# Nanobody variants against a halobacterial output domain-containing protein

The target is a halobacterial output domain-containing protein from Haloarculaceae.

Target sequence: MHTAPDASSTTPDLSTTLEKTDSVAETVVRAVAAVEDDPIEALPPLTTAVDPDALAALFGSETVGHVSFTYYGHTVVVSSSDDIAVY

Starting nanobody (VHH), numbered sequentially: QVQLQESGGGLVQAGGSLRLSCTYSGQTSSIKRMGWFRQAPGKERETVATIVLSFGLTQYADAVKGRFTISRDNAKDTVYLEMNSLKPEDTAVYYCASSSSVSNRGPWDNWGQGTQVTVSS

In silico complex, binder last:
Amino acid sequence: MHTAPDASSTTPDLSTTLEKTDSVAETVVRAVAAVEDDPIEALPPLTTAVDPDALAALFGSETVGHVSFTYYGHTVVVSSSDDIAVY
Amino acid sequence: QVQLQESGGGLVQAGGSLRLSCTYSGQTSSIKRMGWFRQAPGKERETVATIVLSFGLTQYADAVKGRFTISRDNAKDTVYLEMNSLKPEDTAVYYCASSSSVSNRGPWDNWGQGTQVTVSS
């Protein structure tokens, strides 16, 4: 019998700030690879988890918000404030 | 054990720039993440910037985004903090720290002695 949902973890395993010259997609892949301690080639293409146009649009002018998706077993949150969090 | 040595602090006018260096030595293969922290008199030590050494993934405090840049030179076992557009509020002792974990929840295992940065108005 299940009880109330577990609300214990709201802290990401890794947070990173995008640099102006960084690819969002490359940074997400590197962040998840770092958390898993896996080489980048072990990870599936990011396009299997999220539309790259949605990520690029997040950083257009007047955009405020975030995109959340599951990638390689992790919840990834990309914010218009240039933060990437891997849970 | 890991040893950390900061350098590059000093006195600078508001709007100026400084570059801090942190050289690490000892069992450096265990280091996965480096960070810069600062503590002003009467205040708690706060995170300024961190970098994951293997991939160069960085994180910045909101107060320094766009003004400060953390970088690494793995060949020289050195991490830098480039500080631009300095404000009097940036006056603090700056500390370098290292961690054997990439996780935000992981502890900071080793600390340097600190270097003073003073920004005059």
């Amino acid at each position: 019998m299940h009880t109330a949902p577990d609300a214990s973890s709201t802290t990401p395993d890794l947070s990173t700030t995008l640099e102006k010259t960084d690819s969002v997609a490359e940074t997400v892949v590197r962040a998840v690879a770092a958390v898993e301690d896996d080489p980048i080639e072990a990870l599936p293409p990011l396009t299997t988890a999220v539309d790259p146009d949605a990520l690029a649009a997040l950083f257009g002018s007047e955009t405020v918000g975030h995109v959340s998706f599951t990638y390689y077993g992790h919840t990834v949150v990309v914010s218009s404030s240039d933060d990437i969090a891997v849970y | 054990q890991v040893q950390l040595q900061e350098s590059g602090g000093g006195l600078v006018q508001a709007g100026g720039s400084l570059r801090l260096s942190c050289t690490y030595s000892g069992q450096t293969s265990s280091i996965k993440r480096m960070g810069w922290f600062r503590q002003a008199p009467g205040k708690e030590r706060e995170t300024v910037a961190t970098i994951v050494l293997s991939f160069g993934l960085t994180q910045y405090a909101d107060a320094v985004k766009g003004r400060f840049t953390i970088s690494r030179d793995n060949a020289k076992d050195t991490v830098y903090l480039e500080m631009n557009s300095l404000k009097p509020e940036d006056t603090a002792v700056y500390y370098c720290a290292s961690s054997s974990s990439v996780s935000n929840r992981g502890p900071w295992d080793n600390w340097g002695q600190g270097t003073q940065v003073t920004v005059s108005s």

All structures and effects here come from computational prediction, and none has been confirmed by experiment.

## F55L + L57Y

With the CDR2 swaps F55L + L57Y, computed binding goes down. In the parent sequence, Phe55 rests against the target's helical residues Arg30, Ala33, Ala34 and Ile40, while Leu57 lies on target Arg30 and Ala31. The variant has no reliable binding pose. Shrinking one hydrophobic side chain and enlarging its neighbor may spoil their fit.

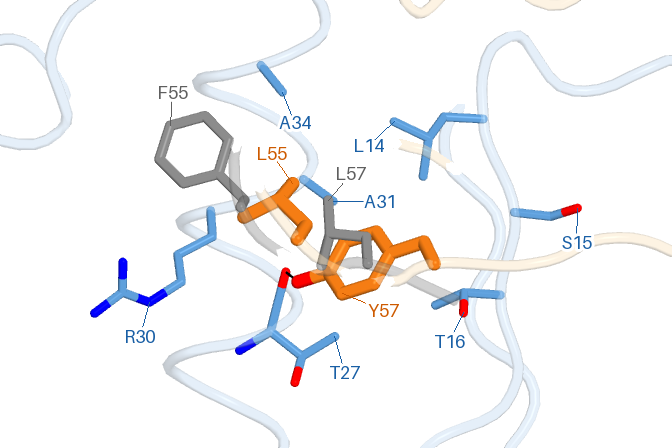
F55L + L57Y near target Arg30, Ala31 and Ala34, with old side chains in gray, new ones in orange and target residues in blue. These views use one predicted model apiece and draw its polar contacts as dashes; the text follows the consensus of the predictions, so the two can differ.

## L57Q + S103F

Pairing L57Q in CDR2 with S103F in CDR3 also sends computed binding down, and the complex cannot be modelled with confidence. Gln57 puts a polar amide where leucine met the target helix. Phe103 removes the hydroxyl that hydrogen-bonded to the backbone of target Asp13. Either could be responsible.

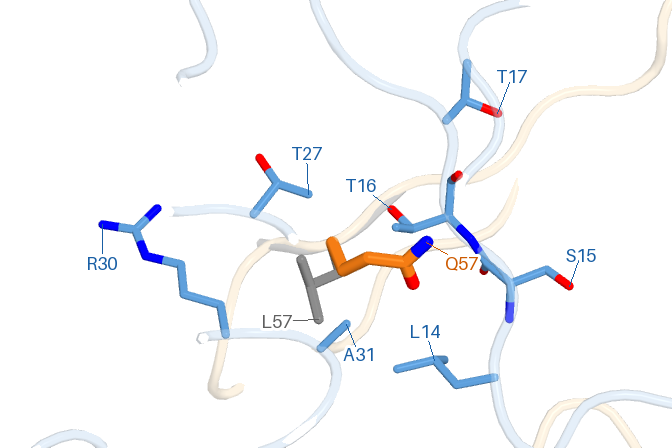
L57Q, laid onto the parent's pose, near target Leu14, Thr16, Arg30 and Ala31.

## L57I + S103F

L57I + S103F leaves computed binding about level, so the parent sequence stays. Ile57 keeps target Arg30 and Ala31 and also reaches the strand residues Leu14 and Thr16. Phe103 trades serine's hydrogen bond for packing on target Asp13 and Val35. Elsewhere, the binder's Phe55 loses target Arg30 and Ile40, and CDR3 exchanges a hydrogen bond to target Thr11 for one to Pro12.

Only position 57 differs from the previous variant, so isoleucine outperforms glutamine there, probably because the site is hydrophobic.

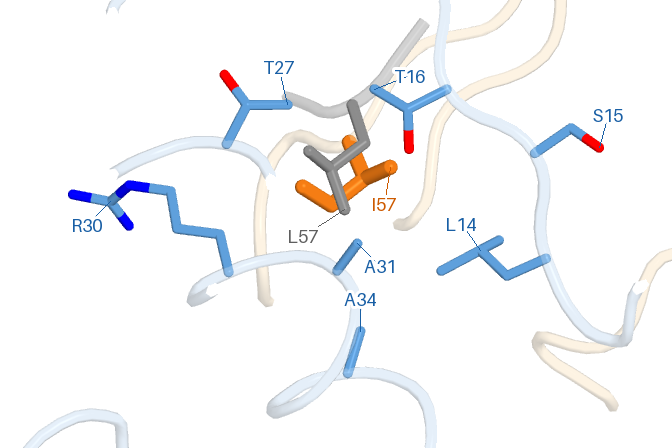
L57I among target Leu14, Thr16, Arg30 and Ala31.

## T58Y + V102M

Computed binding drops with T58Y + V102M, and no dependable pose emerges. In the parent sequence, Thr58 in CDR2 makes backbone hydrogen bonds with the target strand at Thr16 and Thr17, and also bonds to target Glu19. Val102 in CDR3 only grazes target Asp13, Leu14, Ala34 and Val35. Both replacements are larger, so crowding is possible.

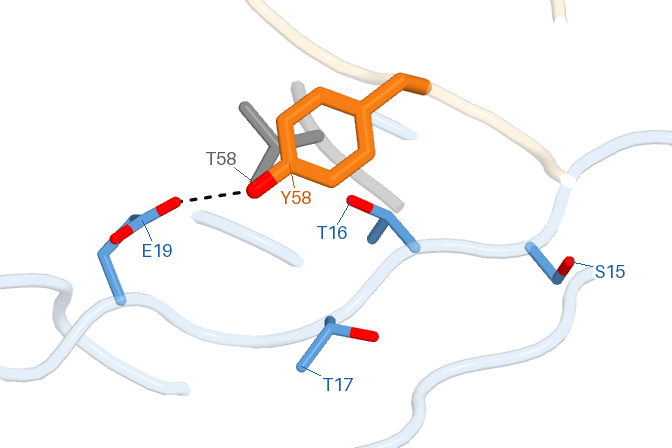
T58Y beside target Thr16, Thr17 and Glu19.

## N104H + R105V

The CDR3 pair N104H + R105V takes computed binding down and leaves the pose uncertain. The parent's Asn104 pairs backbones with target Asp13, packs against Asp13 and Leu14, and hydrogen-bonds to Ser15. Its Arg105 contacts target Thr11 and forms a salt bridge with Asp13. Valine cannot make that bridge, and histidine may fit the strand less well than asparagine.

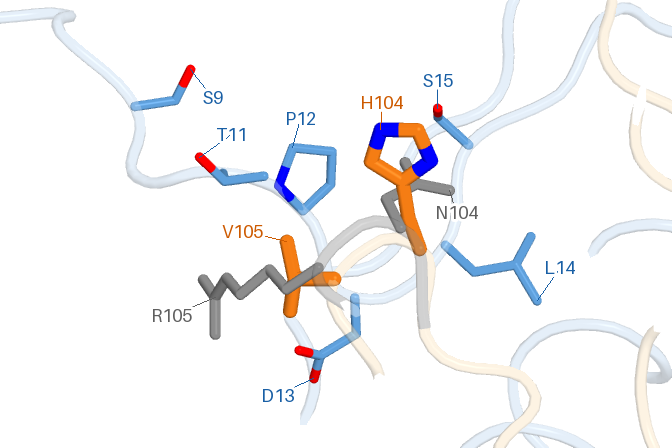
N104H + R105V along target Thr11, Asp13, Leu14 and Ser15.

## F55T + N104D

Under F55T + N104D, computed binding holds roughly steady, and neither swap is kept. Thr55 gives up all of the ring's packing, making only a backbone hydrogen bond to target Arg30. Asp104 preserves asparagine's contacts and adds a hydrogen bond to the backbone of target Ser15, whose NH suits a carboxylate. A loss on the helix and a gain on the strand may cancel.

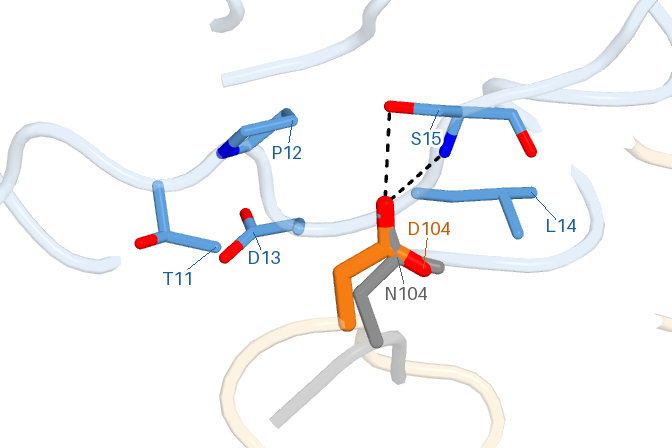
N104D next to target Asp13, Leu14 and Ser15.

## F55Y + N104D

Computed binding goes up with F55Y + N104D, which becomes the parent sequence. Tyr55 covers target Arg30, Ala33, Ala34 and Ile40 as phenylalanine did, and Asp104 again makes the extra bond to target Ser15. Comparison with the previous variant favors tyrosine over threonine at 55, plausibly for its packing. How much each swap adds over the starting residue is unresolved.

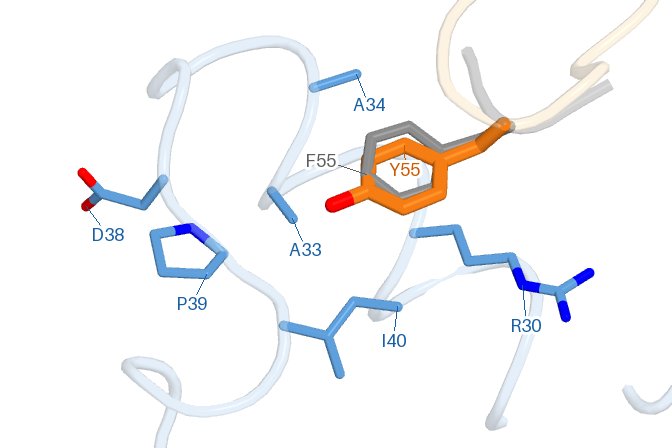
F55Y against target Arg30, Ala33, Ala34 and Ile40.

## Y55D + L57M

Y55D + L57M brings computed binding down sharply, with no trustworthy pose. Asp55 replaces the ring with a negative charge on a largely nonpolar patch, close to the target's acidic Asp37 and Asp38. That seems the likelier problem, although flexible Met57 may also fit less snugly than leucine.

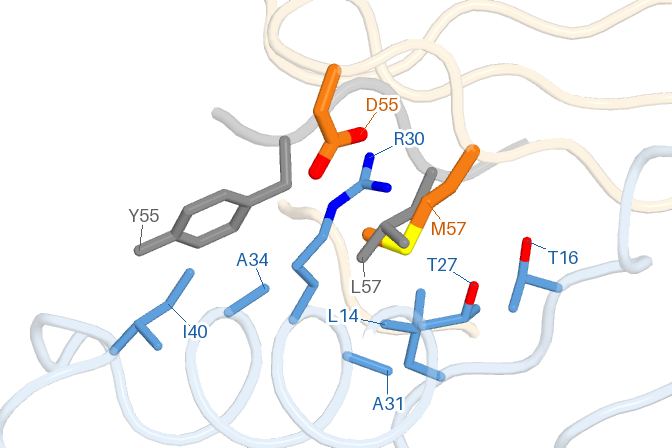
Y55D + L57M near target Arg30, Ala31, Ala34 and Ile40.

## Y55I + L57H

Computed binding falls a long way with Y55I + L57H, and the binder cannot be placed confidently. Ile55 is hydrophobic but lacks the flat face that tyrosine laid on the target helix. His57 brings a polar ring to leucine's spot by target Ala31. Both changes could disturb the packing.

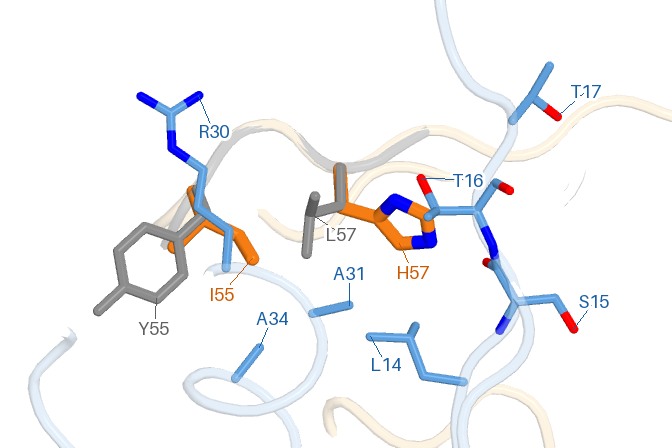
Y55I + L57H, superimposed on the parent's pose, near target Leu14, Arg30, Ala31 and Ala34.

## V52I + Y55I

For V52I + Y55I, computed binding is again far down and the pose unresolved. The parent's Val52 in CDR2 only brushes target Leu14 and Ala34, and isoleucine adds a single carbon there. Two large drops now share Ile55, suggesting that it is a poor substitute for tyrosine, though it is never tested alone.

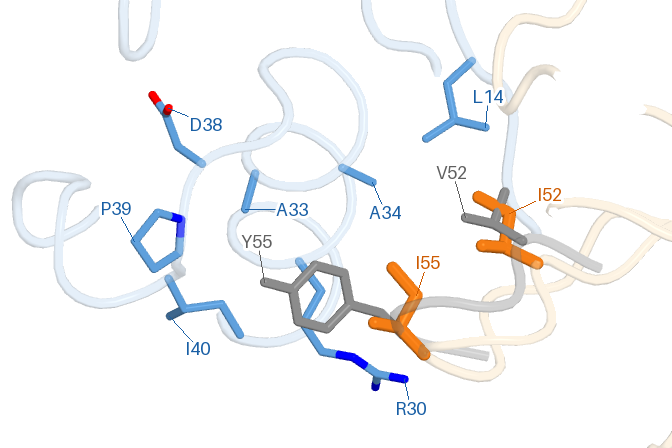
V52I + Y55I near target Leu14, Ala33, Ala34 and Ile40.

## S54N + S103I

S54N + S103I moves computed binding up, and both swaps enter the parent sequence. Ser54 in CDR2 only skimmed target Ala34, and Asn54 makes no consistent contact. Ile103 packs against target Asp13 in place of serine's hydrogen bond.

Nearby, the binder's Leu57 gains target Leu14 and Thr16, its Tyr55 loses Arg30 and Ile40, and its Arg105 loses the bond to Thr11. Similar shifts accompanied L57I + S103F without a gain, so the contacts do not fully explain this one.

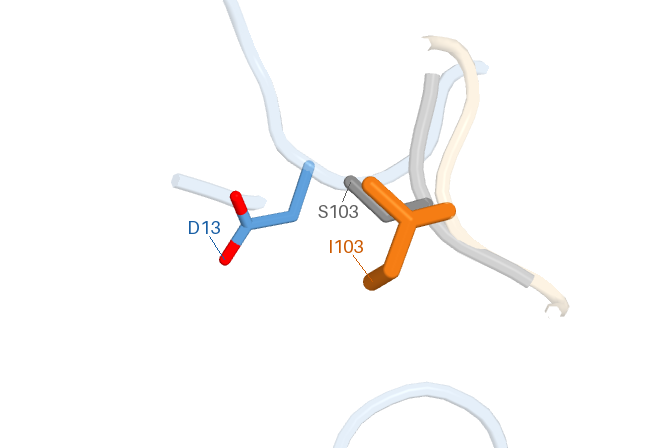
S103I beside target Asp13.

## V102A + D104Y

With V102A + D104Y, computed binding goes down. Val102 packs on target Leu14 in the parent sequence, whereas Ala102 makes only glancing contacts. Tyr104 keeps the backbone pairing with target Asp13 and leans on Thr11, but loses both hydrogen bonds to Ser15 and the packing along the strand. The binder's Thr58 also lets go of target Glu19. A short polar residue appears to suit 104 better, though the trimmed valine may share the cost.

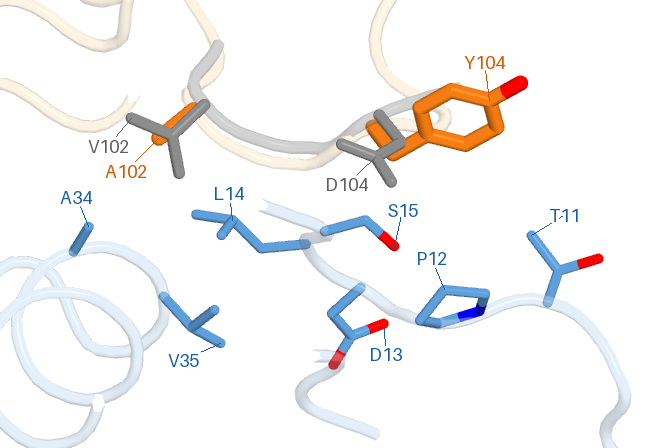
V102A + D104Y near target Thr11, Asp13, Leu14 and Ser15.

## Y55H + T58Y

Y55H + T58Y lowers computed binding. The parent's Tyr55 packs on target Ala33 and Ala34 and hydrogen-bonds to the backbone of Asp38. The smaller His55 keeps only Ala34, adding a backbone bond to target Arg30.

Tyr58 preserves the strand pairing, packs on target Glu19 instead of bonding to it, and hydrogen-bonds to Asp22. The binder's Arg105 gains bonds to the backbone of target Thr11 and Pro12. These additions may not repay the loss at 55, although Tyr58 has now appeared in two drops.

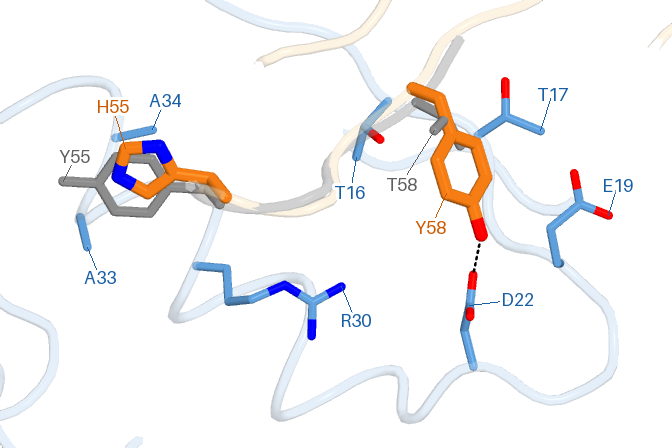
Y55H + T58Y near target Thr17, Glu19, Asp22, Arg30 and Ala34.

## Y55W + L57E

A steep drop in computed binding follows Y55W + L57E, leaving no credible pose. Glu57 puts a charge where leucine sat among target Leu14, Thr16, Arg30 and Ala31, and the chance of pairing with that arginine does not rescue the variant. Trp55 is bulkier than tyrosine and lacks its hydroxyl, so it may contribute too.

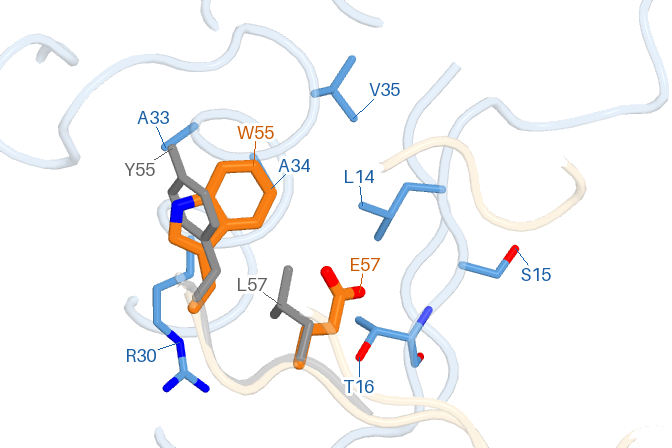
Y55W + L57E, overlaid on the parent's pose, near target Leu14, Arg30, Ala33 and Ala34.

## L57Y + D104N

Computed binding goes far down with L57Y + D104N, and the pose is uncertain. Asn104 restores the starting residue, which lacked the bond to target Ser15's backbone but supported a defined complex. Suspicion therefore falls mainly on Tyr57, which may be too large for leucine's place between the target's strand and helix.

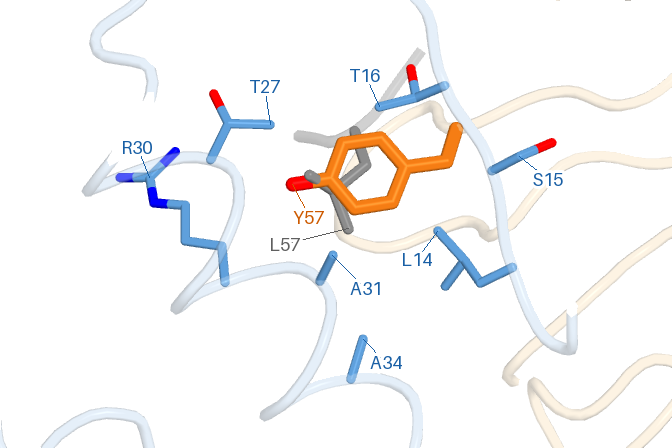
L57Y among target Leu14, Thr16, Arg30 and Ala31.

## T58R + I103Y

T58R + I103Y raises computed binding, and both swaps are kept. Tyr103 retains the packing on target Asp13, reaches Val35 on the helix and hydrogen-bonds to that residue's backbone. Arg58 keeps the backbone bonds to target Thr16 and Thr17 but loses threonine's bond to Glu19. Its positive charge may suit this acidic target, though it forms no salt bridge. The new contacts point to Tyr103, but neither swap is isolated.

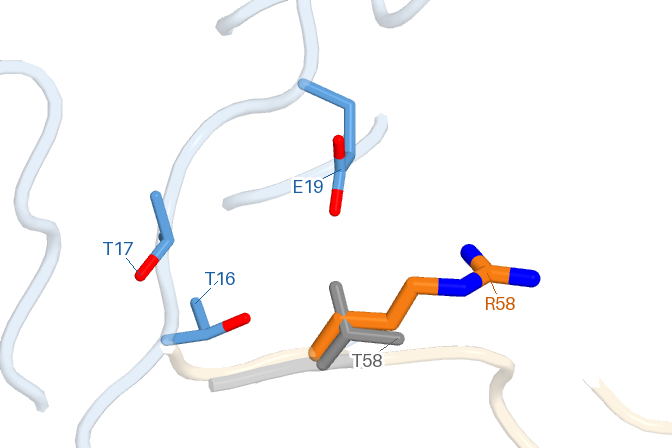
T58R beside target Thr16, Thr17 and Glu19.

## The resulting design

The best design carries S54N + F55Y + T58R + S103Y + N104D. Its computed binding is far above the start's, and its interface is predicted with confidence.

Final sequence: QVQLQESGGGLVQAGGSLRLSCTYSGQTSSIKRMGWFRQAPGKERETVATIVLNYGLRQYADAVKGRFTISRDNAKDTVYLEMNSLKPEDTAVYYCASSSSVYDRGPWDNWGQGTQVTVSS

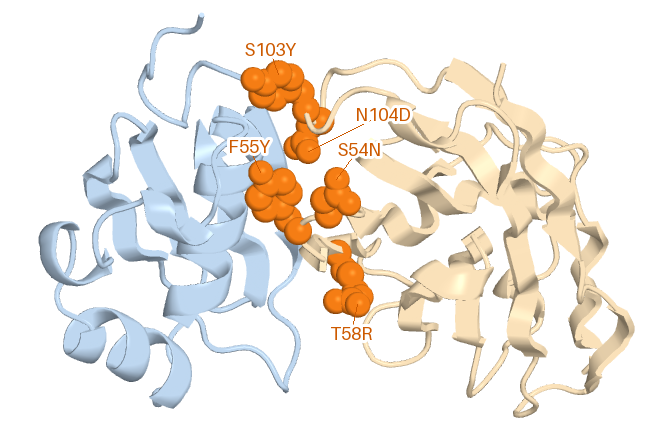
The final complex, with the target in pale blue, the binder in pale orange and the side chains that differ from the start as orange spheres.

## What the target wants

The predictions favor a binder that grips the target strand from Asp13 to Thr17 while covering the helix from Arg30 to Val35.

On the helix, they favor tyrosine at binder position 55, over target Ala33 and Ala34, and a branched aliphatic residue at 57, preferably leucine. At 103, tyrosine can span target Asp13 and Val35.

On the strand, binder position 58 works through its backbone and accepts threonine or arginine. Position 104 suits a short hydrogen-bond acceptor, especially aspartate, facing target Ser15. Supporting contacts worth preserving are binder Val102 on target Leu14, Gln59 on Ser15, and Tyr60 on Thr17 and Glu19. Binder Lys32, Lys65 and Arg105 supply salt bridges to target Asp37, Asp83 and Asp13, respectively.

The predictions argue against polar, charged or aromatic residues at binder position 57, rings at 104, and aliphatic or acidic residues at 55. Because every variant carries two swaps, these preferences are inferences from combinations.